# Side-Chain Substitutions in a Minibinder Against an Aminomonas paucivorans Acyltransferase

The starting design was a helical minibinder of 69 residues, modelled against a phospholipid/glycerol acyltransferase from Aminomonas paucivorans. All structures, and the effects of all substitutions, were computed rather than measured.

Target sequence: MPPMGTSQNPFLYTLVRGSCRLGFQTLFRLRIHGLDQIPQDDPVLVASNHMSHLDPPLIGSAFPRPLHYLAKEELFCKPVLGRLIAALGARPVSREDSQKAGTVLKLLLRFLEEGKSLLLFPEGTRSPDGTLQPLEGGISFLSVKARVPVVPAWITGTYEAFPRGASFPRFVPLEVRFGAPLRPEAFLEAGLSEREARAALLQELASSLRTLASLPRP

Starting binder sequence: MTLEEFQKLFNKMSKEEKKRLFPRFFGIVFEIDPDLPGVKELADRLFDENEPVGQLFVYTMYALIFGDQ

The predicted pose of the binder on its target:
């Protein structure tokens, strides 16, 4: 079900995002680092580790501009919850389409062409144990194809706060760290083919994420 | 009632009145039992640690529930 009459209400969307940001700061003592790393112009691809249902709203409220991500269309059938996640940047995708990588990538390329910044979790699924899992190549394909920088992001604390299977979150400290953008042009200008550039970018992304993960919490 | 009308009433409510609305609205938004102890703990933390944020949550939840009526 599409958002109701409030889908055209920018006041409501600003109110929801602001409330979410302040709620994370108040309840989870959220700290955000590396905002100066984020390119000033859209679009960008934010690549984050994933450990919790809290991760999309957390990153979406931390990012300084609208940030979009795909969510199951069934969630949008819930009238109030659907409006909430839509205001936080969620866009619906059918279960059928979500299982077809080519269909998902084509949709995401269209959003990038429209200038929309995207949030992706390159591990593909939420981590079962809180550690970084192997990265899937979709994000490097999008970056190289669309010539869009990848901003690494590392979330700390959401595994402890709201792990898979939990019924209610624990209010422990959360942190988001943004890292230096990875620009596909740098790899292509070094003489790499697009396939080689995608592989190199993905390797550098994994390295950047591991570096962010190893930084001490302030 | 309209969001504008609610805002006028809300501005006149006490901290305790606003805090009592929280569990009911929270239960509607997230489709959970408003009497869960975690919901009360959440309201207590918001209003005790940062009352303006607690107030903003209640107002925002009203807007989500009733804002297009």
């Amino acid at each position: 079900m599409p958002p109701m009459g409030t889908s055209q209400n920018p006041f409501l969307y600003t109110l929801v995002r602001g409330s979410c940001r302040l709620g994370f700061q108040t309840l989870f003592r959220l700290r955000i680092h590396g905002l100066d790393q984020i390119p000033q112009d859209d679009p960008v691809l934010v690549a984050s580790n994933h450990m919790s249902h809290l991760d999309p709203p957390l990153i979406g409220s931390a990012f300084p501009r609208p940030l979009h991500y795909l969510a199951k269309e069934e969630l949008f059938c819930k009238p109030v919850l659907g409006r909430l996640i839509a205001a936080l940047g969620a866009r619906p995708v059918s279960r059928e389409d979500s299982q077809k990588a080519g269909t998902v990538l084509k949709l995401l390329l269209r959003f990038l062409e429209e200038g929309k910044s995207l949030l992706l979790f390159p591990e593909g699924t939420r981590s079962p144990d809180g550690t970084l899992q192997p990265l899937e190549g979709g994000i490097s394909f999008l970056s190289v194809k669309a010539r869009v920088p990848v901003v690494p992001a590392w979330i700390t604390g959401t595994y402890e706060a709201f792990p898979r299977g939990a019924s209610f979150p624990r209010f422990v400290p959360l942190e988001v760290r943004f890292g230096a953008p990875l620009r596909p042009e740098a790899f292509l200008e070094a003489g790499l083919s697009e396939r080689e550039a995608r592989a190199a970018l993905l390797q550098e992304l994994a390295s950047s994420l591991r570096t962010l993960a190893s930084l001490p919490r302030p | 009632m309209t969001l504008e009308e609610f805002q006028k009433l809300f501005n006149k409510m006490s901290k305790e009145e606003k805090k009592r609305l929280f569990p009911r609205f929270f239960g509607i938004v997230f489709e959970i039992d408003p009497d869960l102890p975690g919901v009360k703990e959440l309201a207590d933390r918001l209003f005790d640690e940062n009352e303006p944020v607690g107030q903003l949550f209640v107002y925002t939840m009203y807007a989500l529930i009733f804002g297009d009526q």

The binder lay across a largely hydrophobic surface. Its fourth helix followed the target helix bearing Leu15, Val16, Ser19 and Leu22, and its third covered target Leu27 and Phe171. Its second helix reached target Val80, Leu84 and Phe168. Binder Glu31 and Asp68 formed salt bridges with target Lys78 and Arg83, respectively. Each mutant was compared with its parent, the best design up to that point.

## 1. Helices 3 and 4

L46M+L56F+F57P+A63G was predicted to bind far worse than the starting design and had no reliable pose. In the parent, Leu46 met target Leu27, Leu56 and Phe57 covered target Ser19, and Ala63 grazed target Leu12 and Leu15. Proline and glycine both tend to destabilize helices, so helix 4 may have been disrupted.

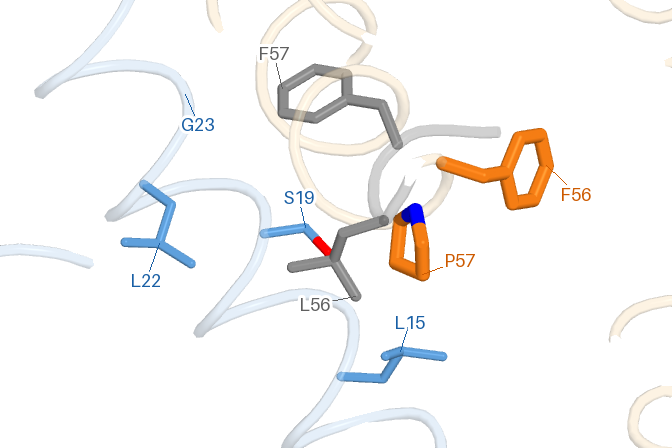
L56F and F57P are overlaid on the parent's pose near target Leu15, Ser19, Leu22 and Gly23, with old side chains gray, new ones orange and target residues blue. Dashes in these pictures mark polar contacts in a single prediction; the discussion ignores those that don't recur across predictions.

## 2. The C-terminal end

Computed binding dropped sharply with L64Q+D68L, which could not be placed with confidence. Binder Leu64 had packed against target Val16, Arg83 and Leu84, while Asp68 paired with Arg83. The mutant put a polar amide on a greasy patch and removed a complementary charge, and either could have been costly.

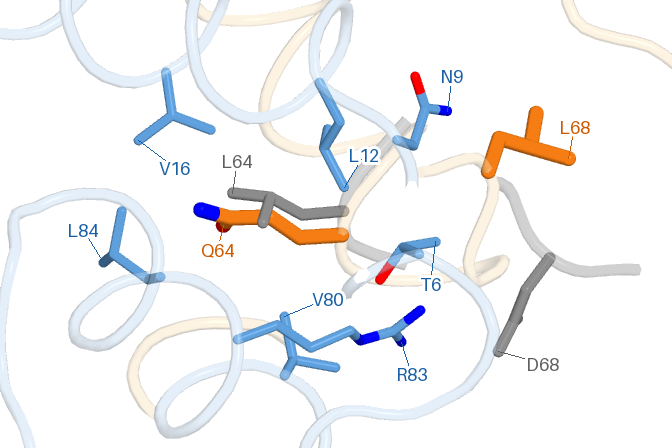
L64Q and D68L are overlaid on the parent's pose near target Val16, Arg83 and Leu84.

## 3. The middle of helix 4

F57L+T60I had a strongly negative predicted effect, leaving the pose uncertain. Binder Phe57 had lain over target Ser19 and Gly23. Thr60 had packed against target Leu15 and Val16 and hydrogen-bonded to Ser19, a bond that isoleucine, branched like threonine but lacking its hydroxyl, cannot make.

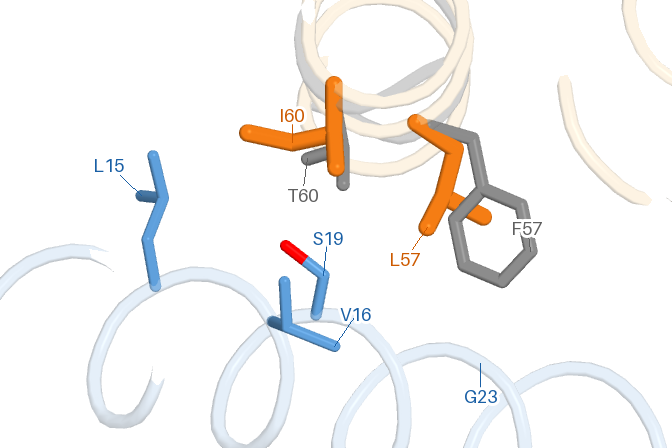
T60I and F57L are shown with target Leu15, Val16, Ser19 and Gly23.

## 4. Positions 32 and 46

With I32L+L46N, the modelled interaction became much weaker, and no dependable pose emerged. Binder Ile32 had only brushed target Phe168, whereas Leu46 rested on target Leu27. Asparagine is a poor partner for leucine and a poor helix former, making it the likelier cause.

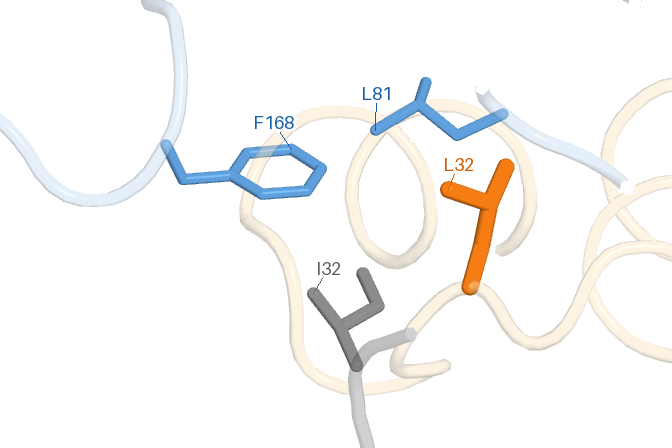
I32L is overlaid on the parent's pose near target Leu81 and Phe168.

## 5. Positions 36 and 57

Predicted affinity rose with L36H+F57M, and this mutant became the parent. Binder Leu36 had made no stable contact, but His36 packed against target Phe168, plausibly a favorable meeting of aromatic rings. Met57 touched target Ser19 and Gly23 more lightly than phenylalanine had. The contacts pointed to His36, although neither substitution was tested alone.

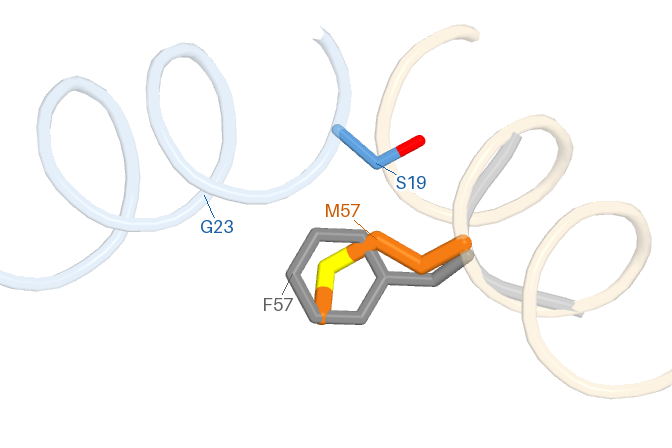
F57M is shown with target Ser19 and Gly23.

## 6. Positions 36, 37, 57 and 59

H36L+P37K+M57F+Y59F lowered computed binding relative to the new parent. Binder Phe57 again covered target Ser19 and Gly23, Phe59 kept the tyrosine's contact with target Leu15, and position 37 remained unengaged. Target Phe168, however, lost its packing with binder residues 32, 36 and 39, suggesting that this cluster mattered.

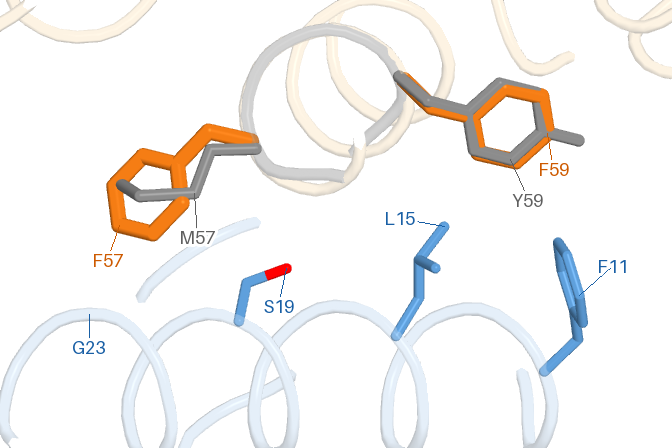
M57F and Y59F are shown with target Phe11, Leu15, Ser19 and Gly23.

## 7. Helices 2 and 3

The predicted effect of V29A+R45K was heavily negative. Binder Ala29 only skimmed target Val80, where valine had packed. Lys45 retained target Leu27 but lost Phe171, perhaps because it lacks arginine's flat guanidinium group. Helix 4 also lost contacts with target Leu15, Val16 and Val80, while binder Leu3 gained one with target Phe11.

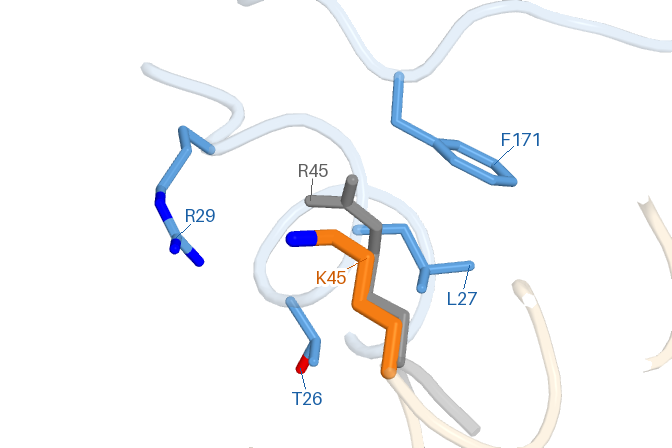
R45K is shown with target Thr26, Leu27, Arg29 and Phe171.

## 8. Positions 42 and 64

L42Y+L64R was predicted to bind much worse, with no trustworthy pose. In the parent, Leu42 sat among target Leu27, Phe168 and Phe171, and Leu64 among target Leu12, Val16, Arg83 and Leu84. Tyrosine may have crowded the first site, while arginine would bring a positive charge beside Arg83 in the second.

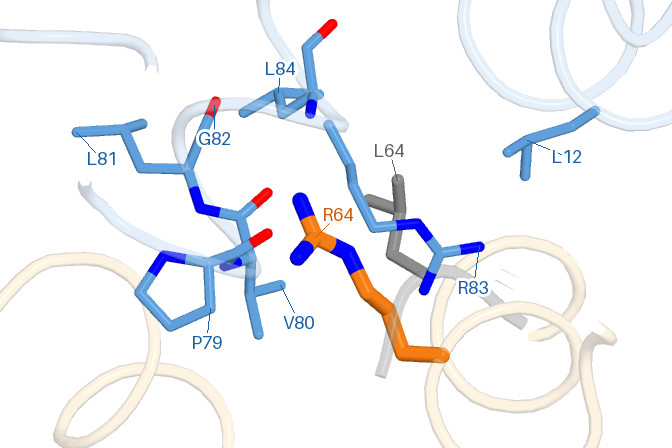
L64R is overlaid on the parent's pose near target Leu12, Val80, Arg83 and Leu84.

## 9. Helix 3

For G38W+R45F, predicted affinity fell steeply and the binder's placement became uncertain. Binder Gly38 had just touched target Phe168, and Arg45 had lain against target Leu27 and Phe171. Aromatic rings might seem suited to such neighbors, but these may have been too bulky or rigid to fit.

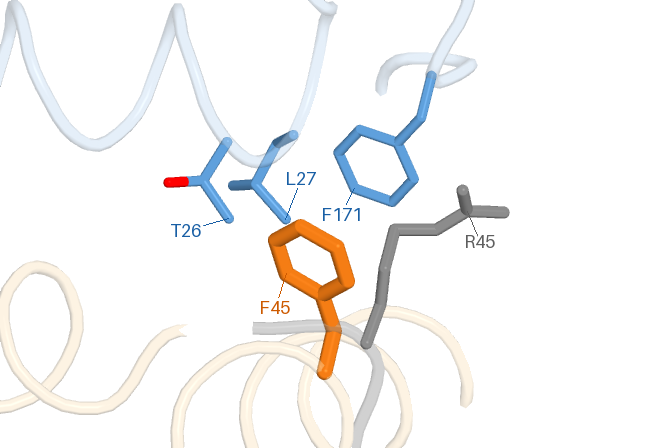
R45F is overlaid on the parent's pose near target Thr26, Leu27 and Phe171.

## 10. Positions 31, 38, 49 and 60

E31F+G38S+E49K+T60K greatly weakened the modelled interaction and left no settled pose. It removed the salt bridges from binder Glu31 to target Lys78 and from Glu49 to target Arg29, and added a side chain beside target Phe168. It also put a long, charged lysine where Thr60 had hydrogen-bonded to target Ser19.

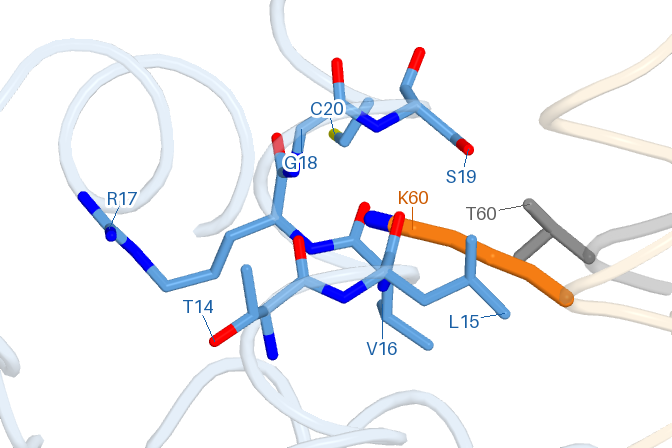
T60K is overlaid on the parent's pose near target Leu15, Val16 and Ser19.

## 11. Positions 64 and 68

Computed binding went down markedly with L64F+D68E. Binder Phe64 kept the leucine's contacts, including the backbone hydrogen bond to target Arg83, and also reached target Ala87. Glu68 failed to maintain the salt bridge with Arg83 despite conserving the charge. These modest changes did not readily explain so large a decline.

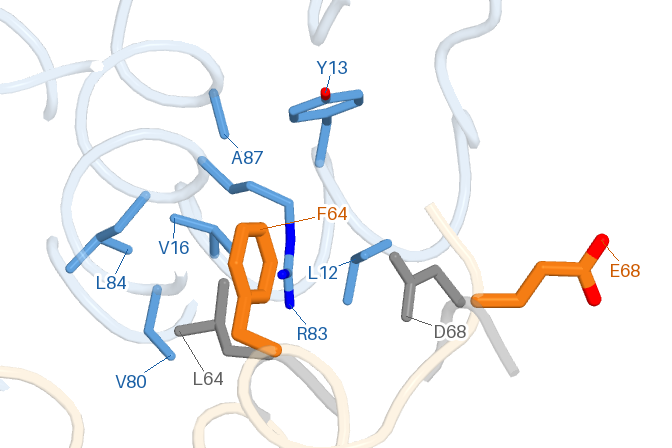
L64F and D68E are shown with target Leu12, Val16, Arg83, Leu84 and Ala87.

## 12. Positions 26, 31, 38 and 50

F26L+E31A+G38D+N50D was expected to bind far worse, and its pose was unresolved. Binder Phe26 and Gly38 had bordered target Phe168, which would now have one less aromatic partner and a carboxylate nearby. Ala31 could not pair with target Lys78, and Asp50 added charge where asparagine had met target Thr26.

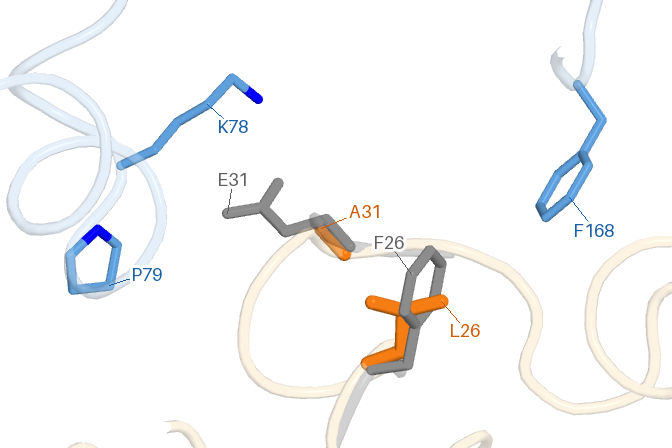
E31A and F26L are overlaid on the parent's pose near target Lys78, Pro79 and Phe168.

## 13. Position 21 and helix 4

The modelled interaction grew stronger with L21V+Q55E+L56F+A63V, which became the next parent. Binder Leu56 had packed only on target Ser19, whereas Phe56 spread across Leu15, Gly18, Ser19 and Leu22, probably exploiting the room left by the glycine. Val63 packed on target Leu15, and positions 21 and 55 made no lasting contact.

Binder Met57 settled on target Ser19 and Thr60 gained a hydrogen bond to the Leu15 backbone, although Asn50 and Tyr59 lost their packing. L56F had also appeared in mutant 1, where the accompanying substitutions may have masked any benefit.

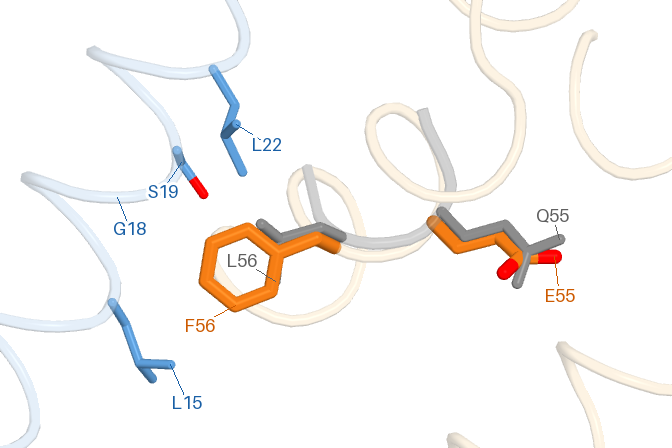
L56F and Q55E are shown with target Leu15, Gly18, Ser19 and Leu22.

## 14. Positions 28, 46, 49 and 57

Against this parent, I28K+L46H+E49D+M57Q had a severely negative predicted effect and no reliable pose. Polar groups replaced binder Ile28 near target Val80, Leu46 on target Thr26 and Leu27, and Met57 on target Ser19, probably eroding hydrophobic packing. Asp49 may also have been too short to reach target Arg29.

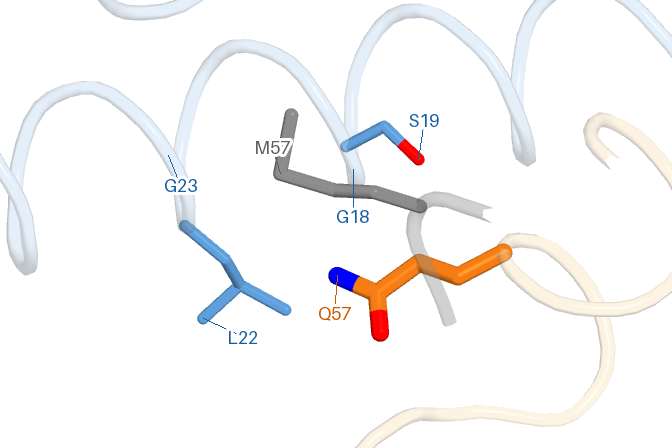
M57Q is overlaid on the parent's pose near target Gly18, Ser19, Leu22 and Gly23.

## 15. Positions 30, 42, 49 and 64

Predicted affinity plunged with F30M+L42W+E49W+L64W, which could not be confidently positioned. Binder Phe30 had covered target Leu81 and Leu84, and Glu49 had paired with target Arg29. Beyond altering those sites, the mutant put tryptophans into the hydrophobic sites of Leu42 and Leu64, plausibly overfilling them.

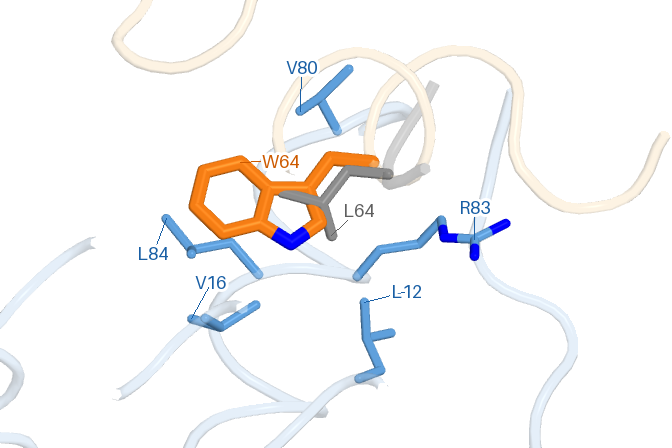
L64W is shown with target Leu12, Val16, Val80, Arg83 and Leu84.

## 16. Positions 31, 39, 46 and 64

E31G+V39F+L46V+L64V sent computed binding far down. Binder Gly31 lost target Lys78, while Phe39 preserved contact with target Phe168. The shorter valines appeared to underfill their sites: Val46 lost target Thr26, and Val64 lost target Leu12 and Val16 while meeting Val80. Binder Thr60 also lost its hydrogen bonds.

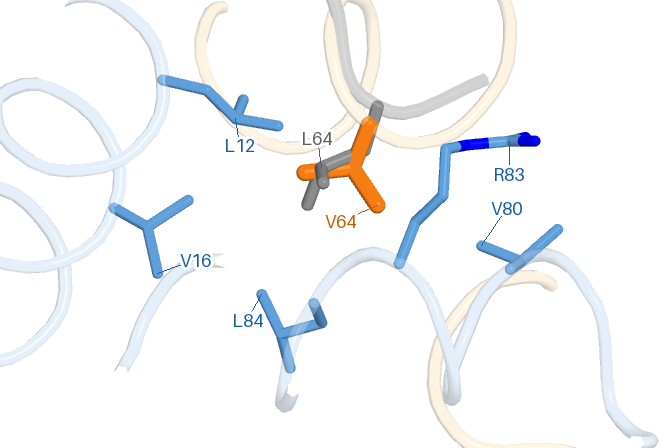
L64V is shown with target Leu12, Val16, Val80, Arg83 and Leu84.

## 17. Positions 29, 31, 46 and 57

With V29I+E31L+L46F+M57Y, the binder was predicted to bind much worse. Its Phe46 retained target Thr26 and Leu27, and Tyr57 hydrogen-bonded to the target backbone at Ser19 and Gly23. However, Ile29 left target Val80, Leu31 exchanged target Lys78 for His53, and Phe30 lost target Leu81 and Leu84. Helix 2 had apparently shifted, at a cost the new contacts did not offset.

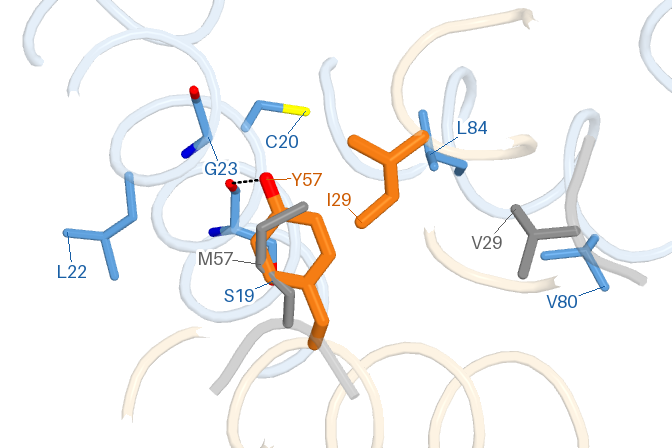
M57Y and V29I are shown with target Ser19, Cys20, Gly23, Val80 and Leu84.

## 18. Helix 3 and the C-terminal loop

The modelled interaction was far weaker for G38I+V39M+R45Y+D68I, whose pose was indeterminate. In the parent, Gly38 and Val39 adjoined target Phe168, Arg45 rested on target Phe171, and Asp68 no longer held a stable contact. Crowding along helix 3 was a plausible cause, as in mutant 9.

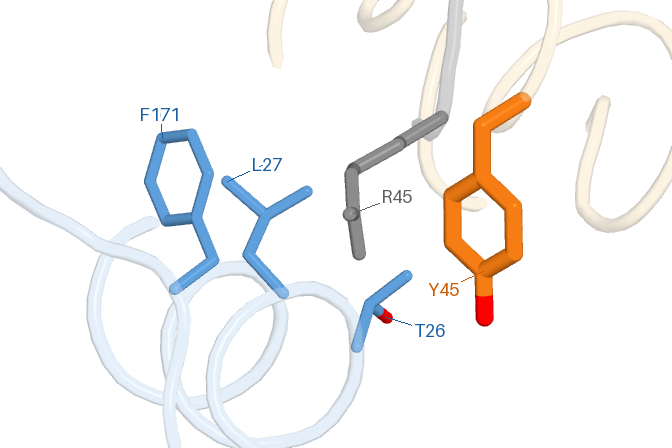
R45Y is overlaid on the parent's pose near target Thr26, Leu27 and Phe171.

## The resulting design

Mutant 13 was the best overall, carrying L21V+L36H+Q55E+L56F+F57M+A63V relative to the start. It was predicted to bind far better than the starting design, and its interface was modelled with confidence.

Final binder sequence: MTLEEFQKLFNKMSKEEKKRVFPRFFGIVFEIDPDHPGVKELADRLFDENEPVGEFMVYTMYVLIFGDQ

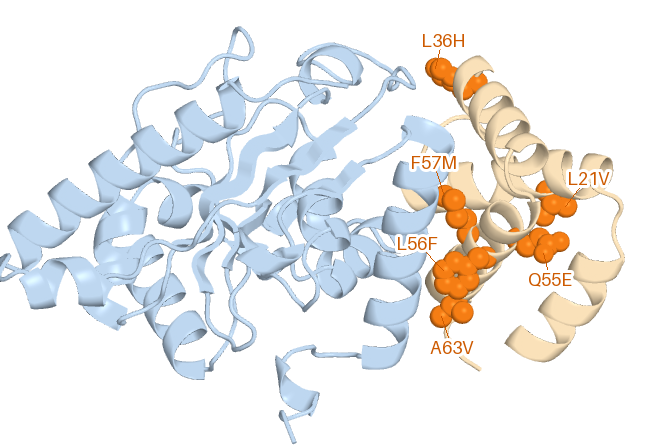
The final complex is shown with the target pale blue, the binder pale orange and the side chains that differ from the start as orange spheres.

## What the target favored

Because substitutions always came in groups, preferences at single positions remained inferences. Along the target helix from Leu15 to Leu22, the predictions favored an aromatic ring at binder position 56, methionine at 57, a hydrogen-bonding threonine at 60 and valine at 63. Around target Phe168, they favored a cluster of binder Phe26, Ile32, His36 and Val39, with glycine left at 38.

Leucine was preferred at binder positions 42, 46 and 64, as every mutant replacing one was predicted to bind far worse. Binder Val29 and Phe30 supplied hydrophobic packing against target Val80, Leu81 and Leu84, and Arg45 covered target Phe171. Glutamates at 31 and 49 complemented target Lys78 and Arg29.

The predictions argued against polar or charged groups at the leucine sites, added bulk at 38, 42 and 64, removal of the glutamate salt bridges, and helix-breaking residues in helix 4. They favored fuller packing on the target helix and around Phe168, with the existing anchors left intact.